# Redesigning an antibody against an archaeal DUF2958 protein

The target is a DUF2958 domain-containing protein from Archaea, possibly one domain of it: MSRKFCDLSSKDLALLPALTFDHSCIGQEIIFMHLYNKKGMNWYLAEYGPISKRFFGFFENKTDGLTSGQCRYEEILAWAKKGPDWEPLIDESWRPVAAGEIPILVEYIKLMILQPDLT

The starting antibody Fv, numbered sequentially along each chain: VH: EVQLQQSGPELVKPGASVKISCKASGYFFSNLLIHWVKQSHGKSLEWVGYTDDLRNKIGYNQKFKSKATLTLDNSSRTAYMELRSLTSEDSAVYYCVRQINTAKHFGRFYWGQGTTLTVSS VL: DIKMTQSPSSMYASLGERVTITCKASQGISDYLSWFQQKPGKSPKTLIYRTSNLADGVPSRFSGSGSGQDYSLTISSLEYEDMGIYYCLQNYKKPLTFGAGTKLELK

The two are predicted to dock like this:
Amino acid sequence: MSRKFCDLSSKDLALLPALTFDHSCIGQEIIFMHLYNKKGMNWYLAEYGPISKRFFGFFENKTDGLTSGQCRYEEILAWAKKGPDWEPLIDESWRPVAAGEIPILVEYIKLMILQPDLT
Amino acid sequence: EVQLQQSGPELVKPGASVKISCKASGYFFSNLLIHWVKQSHGKSLEWVGYTDDLRNKIGYNQKFKSKATLTLDNSSRTAYMELRSLTSEDSAVYYCVRQINTAKHFGRFYWGQGTTLTVSS
Amino acid sequence: DIKMTQSPSSMYASLGERVTITCKASQGISDYLSWFQQKPGKSPKTLIYRTSNLADGVPSRFSGSGSGQDYSLTISSLEYEDMGIYYCLQNYKKPLTFGAGTKLELK
């Protein structure tokens, strides 16, 4: 049985590198942790800021599909309030791997790379 | 659900500056790509510029580069547009517009409610 | 800058009528084209993004099509709530540019 996200210690979270502010090479980000729930939500976590209590990573739900950005620790935690099927669980089989090597993330990363540069 | 809440209407004198805020809310992701758009009294819409917190980038329409300053406070999920050296030609409704780049809604725009700026002596 | 030429500037239509509004870009924009509806006193509302994707909550009577430089918005059967001003936007190149708008009025 997988541990719940709420059971993560500060020691567990310290395994993730600190937040950075420029993710232009997003496919090279290492995904250190994968969370999921029974409602089809997924969190692919790459970085964690212990002071800000924010993750950087990729996030998925059924409505929006994949996205990337920051997500607060408390925002992930709050999903359990919707019911037991919504509770984020730790993927205990997960091993760190680059985002660009994860098949479901590769297709999304291609969309982001192909979008026009507006700067 | 994505929502944008802009600061209220502004009545200011010529030569002053104003800072309009745009707070984004959303429960699943916090990456912010925010455009600013000017609409002058029934006229066509004009793009002012944008901020992209994912890539730490800011882009401007050259027409507005000397007029507007765009900033983003990631911790409060709030984008700001400061307009300086105001004249009557700056009187308009200003919108913040969030671009969603999720896989299923890639390139979709959500509009704020608008902020009316009136520059009057 | 990419110029967006929107046609017509205004039109009258009857309930149940099929309505088509067009936008022509001054160069190819690779389907980076959105359509918005604006009602008096309200902010714009997204109808269509990336040429043909219907935004959530938008009735299926709205559709978008086009490629290259030529794009259109179609309302298959006009309803009273569809009155307003329609705008296109290209987000292919900086600066982003809008069409001048099409005012849709009940006949």
């Amino acid at each position: 049985m997988s541990r719940k996200f709420c059971d993560l210690s500060s020691k567990d979270l310290a395994l993730l590198p600190a937040l950075t502010f420029d993710h232009s090479c997003i496919g090279q980000e290492i995904i250190f942790m994968h969370l999921y729930n029974k409602k089809g939500m997924n969190w692919y976590l790459a970085e964690y800021g212990p002071i800000s209590k924010r993750f950087f990573g990729f996030f998925e739900n059924k409505t929006d599909g994949l996205t990337s950005g920051q997500c607060r620790y408390e925002e992930i935690l709050a999903w359990a309030k919707k019911g037991p099927d919504w509770e984020p669980l730790i993927d205990e089989s997960w091993r760190p791997v680059a985002a660009g090597e994860i098949p479901i993330l590769v297709e999304y990363i291609k969309l982001m790379i192909l979008q026009p540069d507006l700067t | 659900e994505v929502q944008l809440q802009q600061s209220g209407p502004e009545l200011v004198k010529p030569g002053a500056s104003v800072k309009i805020s745009c707070k984004a809310s959303g429960y699943f992701f916090s990456n912010l790509l925010i455009h600013w758009v000017k609409q002058s009294h029934g006229k066509s819409l004009e793009w002012v510029g944008y901020t992209d917190d994912l890539r730490n980038k800011i882009g401007y329409n050259q027409k507005f580069k000397s007029k507007a300053t765009l900033t983003l406070d990631n911790s409060s999920r709030t984008a700001y547009m400061e307009l300086r050296s105001l004249t009557s030609e700056d009187s308009a409704v200003y919108y913040c517009v969030r671009q969603i780049n999720t896989a299923k809604h890639f390139g979709r725009f959500y509009w704020g409610q608008g902020t009316t700026l009136t520059v009057s002596s | 800058d990419i110029k967006m030429t929107q046609s017509p500037s205004s039109m009258y239509a009857s309930l149940g009528e099929r309505v088509t509004i067009t936008c022509k870009a001054s160069q190819g924009i690779s389907d980076y084209l959105s359509w918005f509806q604006q009602k008096p006193g309200k902010s714009p509302k997204t109808l269509i993004y990336r040429t043909s994707n219907l935004a959530d909550g938008v009735p299926s009577r709205f559709s978008g099509s086009g490629s290259g430089q030529d794009y259109s918005l179609t309302i298959s059967s006009l309803e009273y709530e569809d009155m307003g001003i329609y705008y296109c936007l290209q987000n292919y190149k900086k600066p982003l540019t809008f069409g001048a708008g099409t005012k849709l009025e009940l006949k």

All structures and outcomes here are computed predictions, not laboratory measurements.

## The heavy CDR3 loop and its neighbors

What happens when heavy Leu33 goes to Tyr, Ala103 to Thr and His105 to Lys? The design ranks higher and becomes the parent, the best so far, on which new swaps are made.

Heavy Tyr33 reaches the target's Gln115, where Leu had no steady contact. Heavy Thr103 keeps Ala's backbone hydrogen bond to target Leu66 and loses the one to Asp64, but adds a side-chain bond to Leu66's backbone and contact with helix residues Glu107 and Leu111. Heavy Lys105 turns His's hydrogen bond with target Asp64 into a salt bridge. Any of the three could contribute.

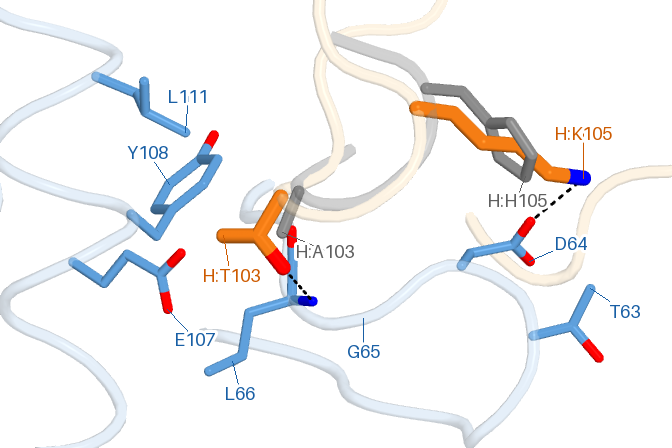
Heavy Ala103 to Thr and His105 to Lys near target Asp64, Leu66 and Tyr108, with old side chains gray, new ones orange and target residues blue. These views use one predicted model apiece and draw its polar contacts as dashes; a bond that most other predictions lack is treated as absent in the text.

How does the parent take heavy Asn31 to Glu and Thr103 to Phe, with light Lys93 and Lys94 both to Leu? It ranks far lower, and the swaps are dropped.

The model cannot place this antibody reliably, so only the old contacts offer clues. Heavy Thr103 sits between the target's Leu66 strand and Tyr108 helix, where Phe may be too bulky and has no hydroxyl to offer. Light Lys94 hydrogen-bonds to the backbone of target Thr119, which Leu's side chain cannot do. Neither is tested alone.

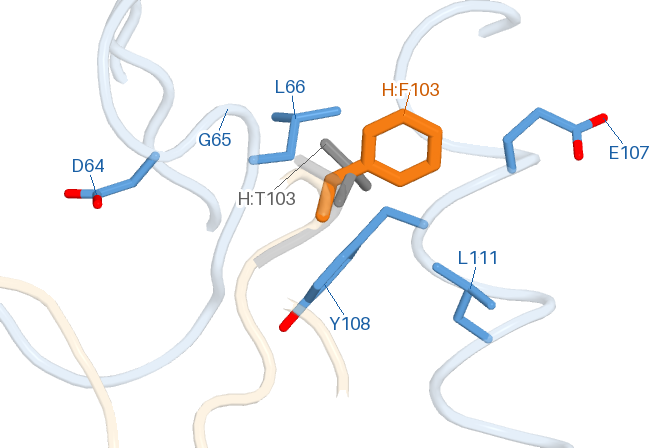
Heavy Thr103 to Phe, with target Leu66, Glu107, Tyr108 and Leu111.

## Heavy CDR1 and CDR2

What about heavy Phe28 to Thr and Ile58 to Thr? Predicted binding is stronger, and this becomes the parent.

Heavy Phe28 lay against the target's Phe59 and Asn61, while Thr only grazes Gln70 and Glu75. Heavy position 58 brushes target Thr119 either way. The gain may come from CDR1 settling differently: heavy Ser30 now hydrogen-bonds to target Thr67 instead of Gln70, and heavy Asn31 pairs backbones with target Ser68.

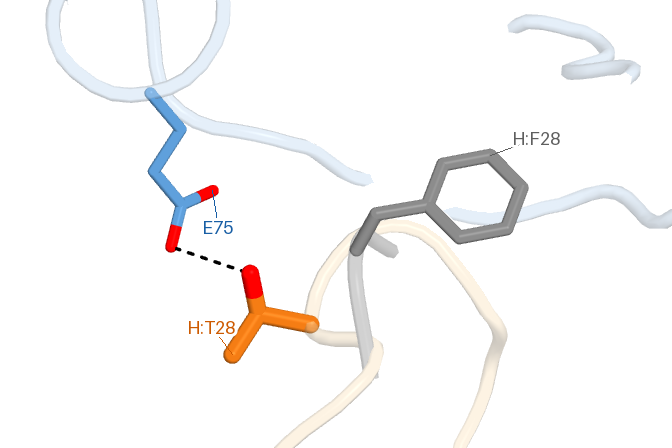
Heavy Phe28 to Thr near target Glu75, with the old binder laid onto the new pose.

Where do heavy Tyr33 to Phe and Lys105 to Leu take the design? Predicted affinity falls sharply, so the parent stays.

Heavy Leu105 still touches the target's Asp64 but cannot form a salt bridge. Heavy Phe33, lacking the hydroxyl, leaves target Gln115 for Leu118 and Thr119, and heavy Tyr50 loses its hold on those residues. Either loss of a polar group could be costly.

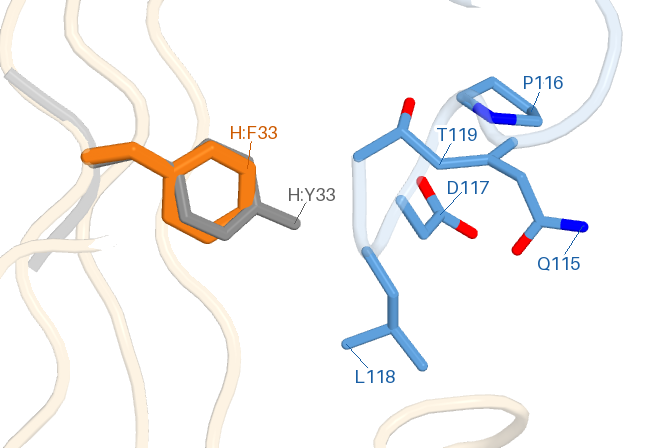
Heavy Tyr33 to Phe, with the target's stretch from Gln115 to Thr119.

## Around the target's C-terminal tail

What follows from heavy Arg55 to Lys and Asn101 to Ser, plus light Tyr32 to Ser and Leu96 to Tyr? The variant is inferior by the score and is set aside.

Heavy Arg55 hydrogen-bonded to the target's Gln115 and Met112 backbone, whereas Lys turns to Thr119. The shorter heavy Ser101 gives up Asn's bond to Gln115, and light Ser32 loses Tyr's contacts with target Leu114 and Pro116. Light Tyr96 trades target Leu118 for Asp117. The new contacts apparently fail to make up for the looser grip around Gln115.

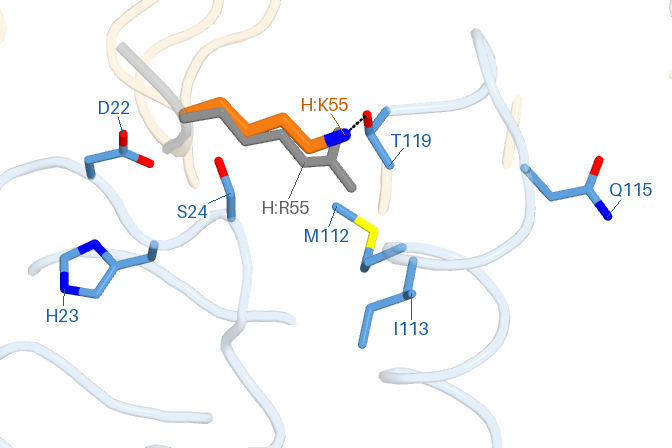
Heavy Arg55 to Lys, with target Met112, Gln115 and Thr119.

And light Ser30 to Gly, Tyr32 to Trp, Leu33 to Phe and Asn91 to Glu? Predicted affinity rises, and all four swaps carry forward into a new parent.

Light Trp32 gives up Tyr's hydrogen bond to the target's Leu114 backbone, but its broader ring covers Gln115 as well as Pro116. Proline makes a good partner for an aromatic face. Light positions 30 and 33 make no steady contact before or after, and 91 only skims target Pro116. Trp is the most visible explanation, though the others may help shape the loops.

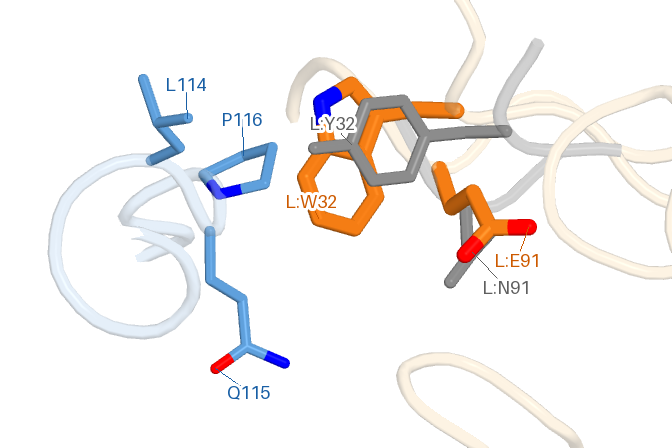
Light Tyr32 to Trp and Asn91 to Glu, beside target Leu114, Gln115 and Pro116.

How do heavy Asn101 to Val, heavy Phe106 to Asn and light Trp32 to Leu fare? Predicted binding is much weaker, and the parent is kept.

Heavy Val101 still touches the target's Gln115 but cannot hydrogen-bond through its side chain. Heavy Phe106 spanned target Leu111, Met112 and Gln115, while Asn reaches only Leu111. Light Leu32 hardly meets target Pro116. Removing both rings probably leaves this largely hydrophobic surface poorly covered.

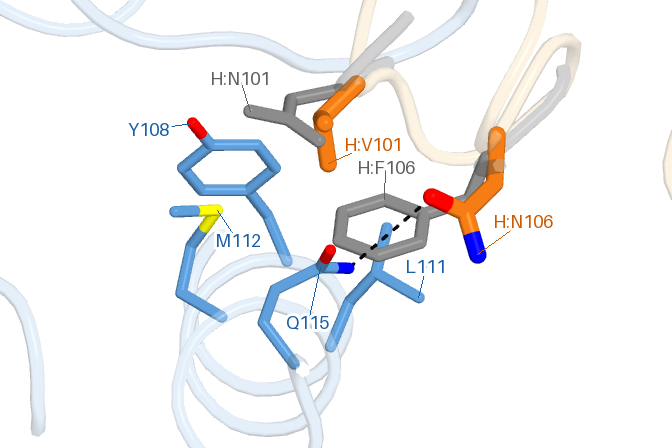
Heavy Asn101 to Val and Phe106 to Asn, with target Tyr108, Leu111, Met112 and Gln115.

## Heavy CDR1 and the aromatic contacts

What do heavy Thr28 to Ala, Ser30 to Asn and Tyr33 to His do alongside light Arg50 to Lys? The design ranks lower and is not kept.

Heavy Asn30 loses Ser's hydrogen bond to the target's Thr67, and the shorter heavy His33 scarcely reaches target Gln115. Heavy Thr28 and light Arg50 had only glancing contacts to lose, so the other two swaps are likelier causes.

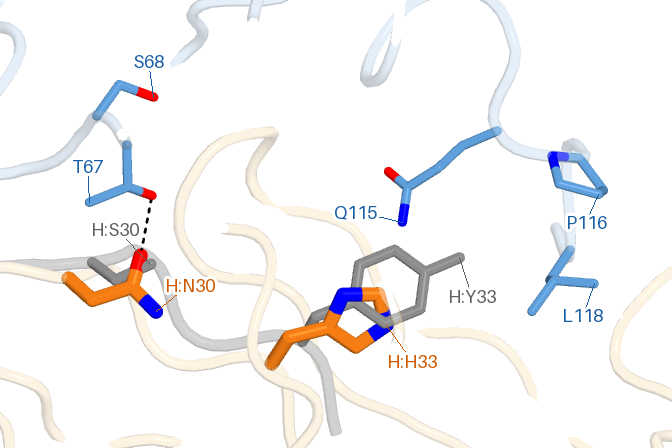
Heavy Ser30 to Asn and Tyr33 to His, with target Thr67, Ser68 and Gln115.

What is the effect of heavy Phe29 to Pro, Lys105 to Arg and Phe106 to Gly? The result is far inferior by the score, leaving the parent in place.

Heavy Arg105 preserves the salt bridge to the target's Asp64, so lost charge is not the explanation. Heavy Gly106, however, forfeits all of Phe's contact with target Leu111, Met112 and Gln115. Heavy Pro29 stays on target Phe59, exchanges Thr67 for Cys71, and may also constrain CDR1.

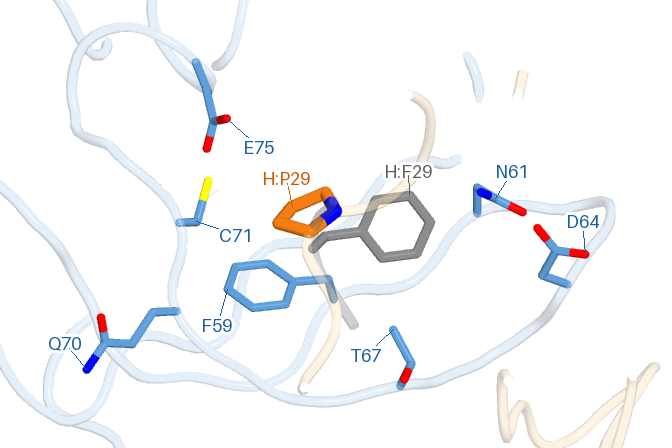
Heavy Phe29 to Pro, near target Phe59, Thr67 and Cys71.

What if heavy Phe29 goes to Ser and Phe106 to Trp? The ranking is about level, and the parent stands.

Heavy Trp106 retains Phe's partners and adds the target's Tyr108. Heavy Ser29 still touches target Phe59, loses Thr67 and gains a backbone bond with Gly69. Unless opposing effects cancel, heavy 106 accepts another large ring and heavy 29 can do without one.

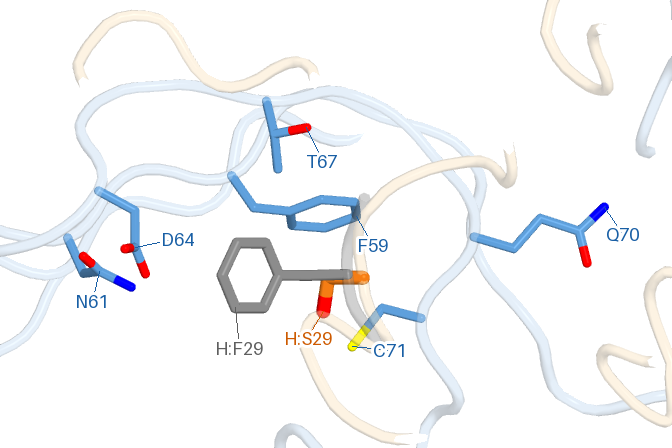
Heavy Phe29 to Ser, near target Phe59 and Thr67.

How does heavy Thr28 to Trp work out with light Glu91 to Gly and Lys94 to Ala? Predicted affinity is essentially unchanged, and the swaps are not adopted.

Heavy Trp28, unlike Thr, spreads over a target patch including Met41, Trp43, Phe59 and Trp79. Yet heavy Ser30 and Asn31 lose their bonds to target Thr67 and Ser68. Those bonds were also absent with heavy Phe28, suggesting that a big ring here competes with them. Light Ala94 keeps target Leu118 but loses Thr119, and light 91 remains peripheral.

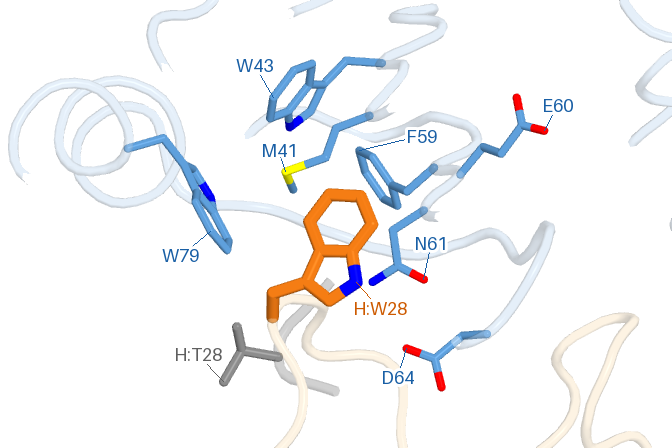
Heavy Thr28 to Trp by target Met41, Trp43, Phe59 and Trp79, with the old binder laid onto the new pose.

## Contacts along the target's tail and helix

What comes of heavy Tyr33 to Pro, Asn56 to Arg and Gly59 to Arg, with light Lys94 to Leu? The design ranks much lower and is discarded.

The pose shifts, making blame hard to assign. Heavy Pro33 loses the target's Gln115, heavy Arg56 touches target Phe21 instead of Asp22, and heavy Arg59 finds no steady partner. Light Leu94 keeps target Leu118 but exchanges Thr119 for Asp117. The CDR1 bonds to target Thr67 and Ser68 also disappear.

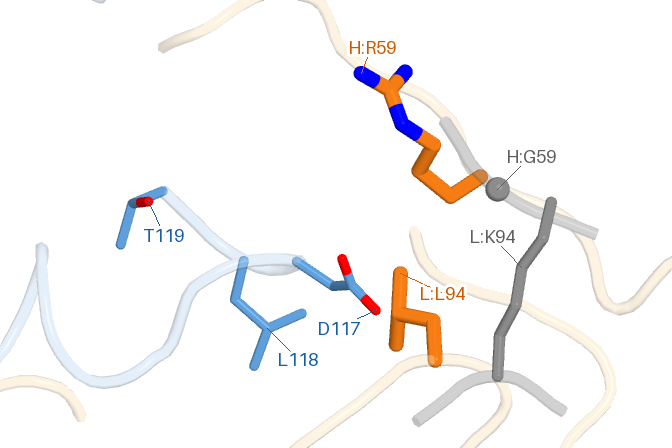
Light Lys94 to Leu and heavy Gly59 to Arg, with target Asp117, Leu118 and Thr119.

What happens with heavy Asp53 to Asn and Asn101 to Asp? Predicted binding is weaker, so the parent holds.

Heavy 53 only skirts the target's Phe21 in either form. Heavy Asp101 still contacts target Thr67 and Met112 but loses the hydrogen bond to Gln115, as Ser and Val did. Asn's neutral amide, able to both donate and accept, seems a better fit than a charge beside methionine.

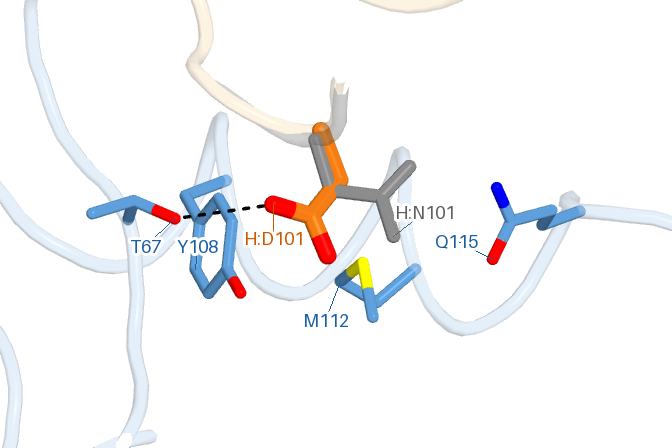
Heavy Asn101 to Asp, with target Thr67, Met112 and Gln115.

How does the antibody respond to heavy Phe106 to Asp and light Tyr92 to Phe? Predicted affinity falls, and neither swap is kept.

Heavy Asp106 holds on to the target's Leu111 but loses Met112 and Gln115, much as Asn did. A short, charged side chain is probably a poor cover for this helix. Light 92 has only faint contact with the target's tail before and after.

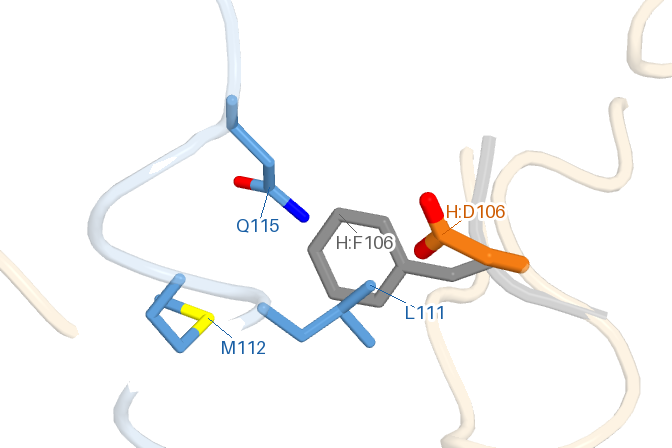
Heavy Phe106 to Asp, with target Leu111, Met112 and Gln115.

## What this target wants

The best design comes from round six, combining its swaps with those of rounds one and three. It ranks far higher than the start, with a confidently predicted interface: VH: EVQLQQSGPELVKPGASVKISCKASGYTFSNLYIHWVKQSHGKSLEWVGYTDDLRNKTGYNQKFKSKATLTLDNSSRTAYMELRSLTSEDSAVYYCVRQINTTKKFGRFYWGQGTTLTVSS VL: DIKMTQSPSSMYASLGERVTITCKASQGIGDWFSWFQQKPGKSPKTLIYRTSNLADGVPSRFSGSGSGQDYSLTISSLEYEDMGIYYCLQEYKKPLTFGAGTKLELK

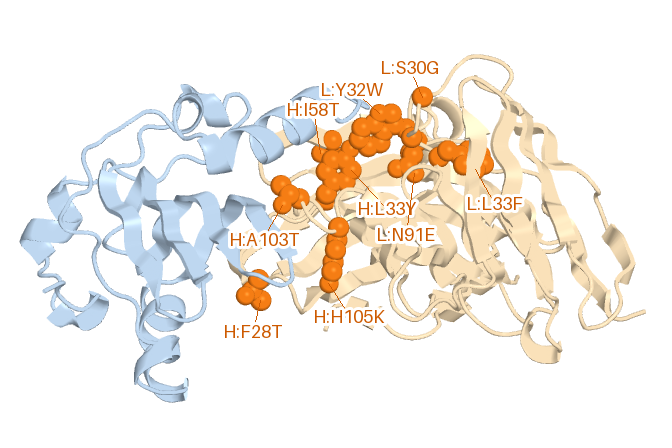
The final complex, with the target pale blue, the binder pale orange and side chains that differ from the start as orange spheres.

Since swaps always came in groups, these preferences are inferences. The predictions favor a heavy CDR3 that pairs with the target's backbone around Asp64 to Leu66, with a compact Thr at heavy 103 and a positive charge at heavy 105 facing Asp64. Heavy 106 needs a large aromatic, Phe or Trp, over target Leu111 and Met112.

Around target Gln115, they favor hydrogen bonds from heavy Asn101 and Arg55, contact from heavy Tyr33, and light Trp32 extending over Pro116. Heavy Tyr50 and light Lys94 and Leu96 hold target Leu118, though Ala at light 94 appears tolerable. In heavy CDR1, Thr28 goes with Ser30 and Asn31 bonding to target Thr67 and Ser68, and the larger footprint of Trp28 brings no evident gain.

The predictions argue against small or charged residues at heavy 106, Phe at heavy 103, Leu at heavy 105, shrinking light 32, and swaps that give up the contacts with target Gln115.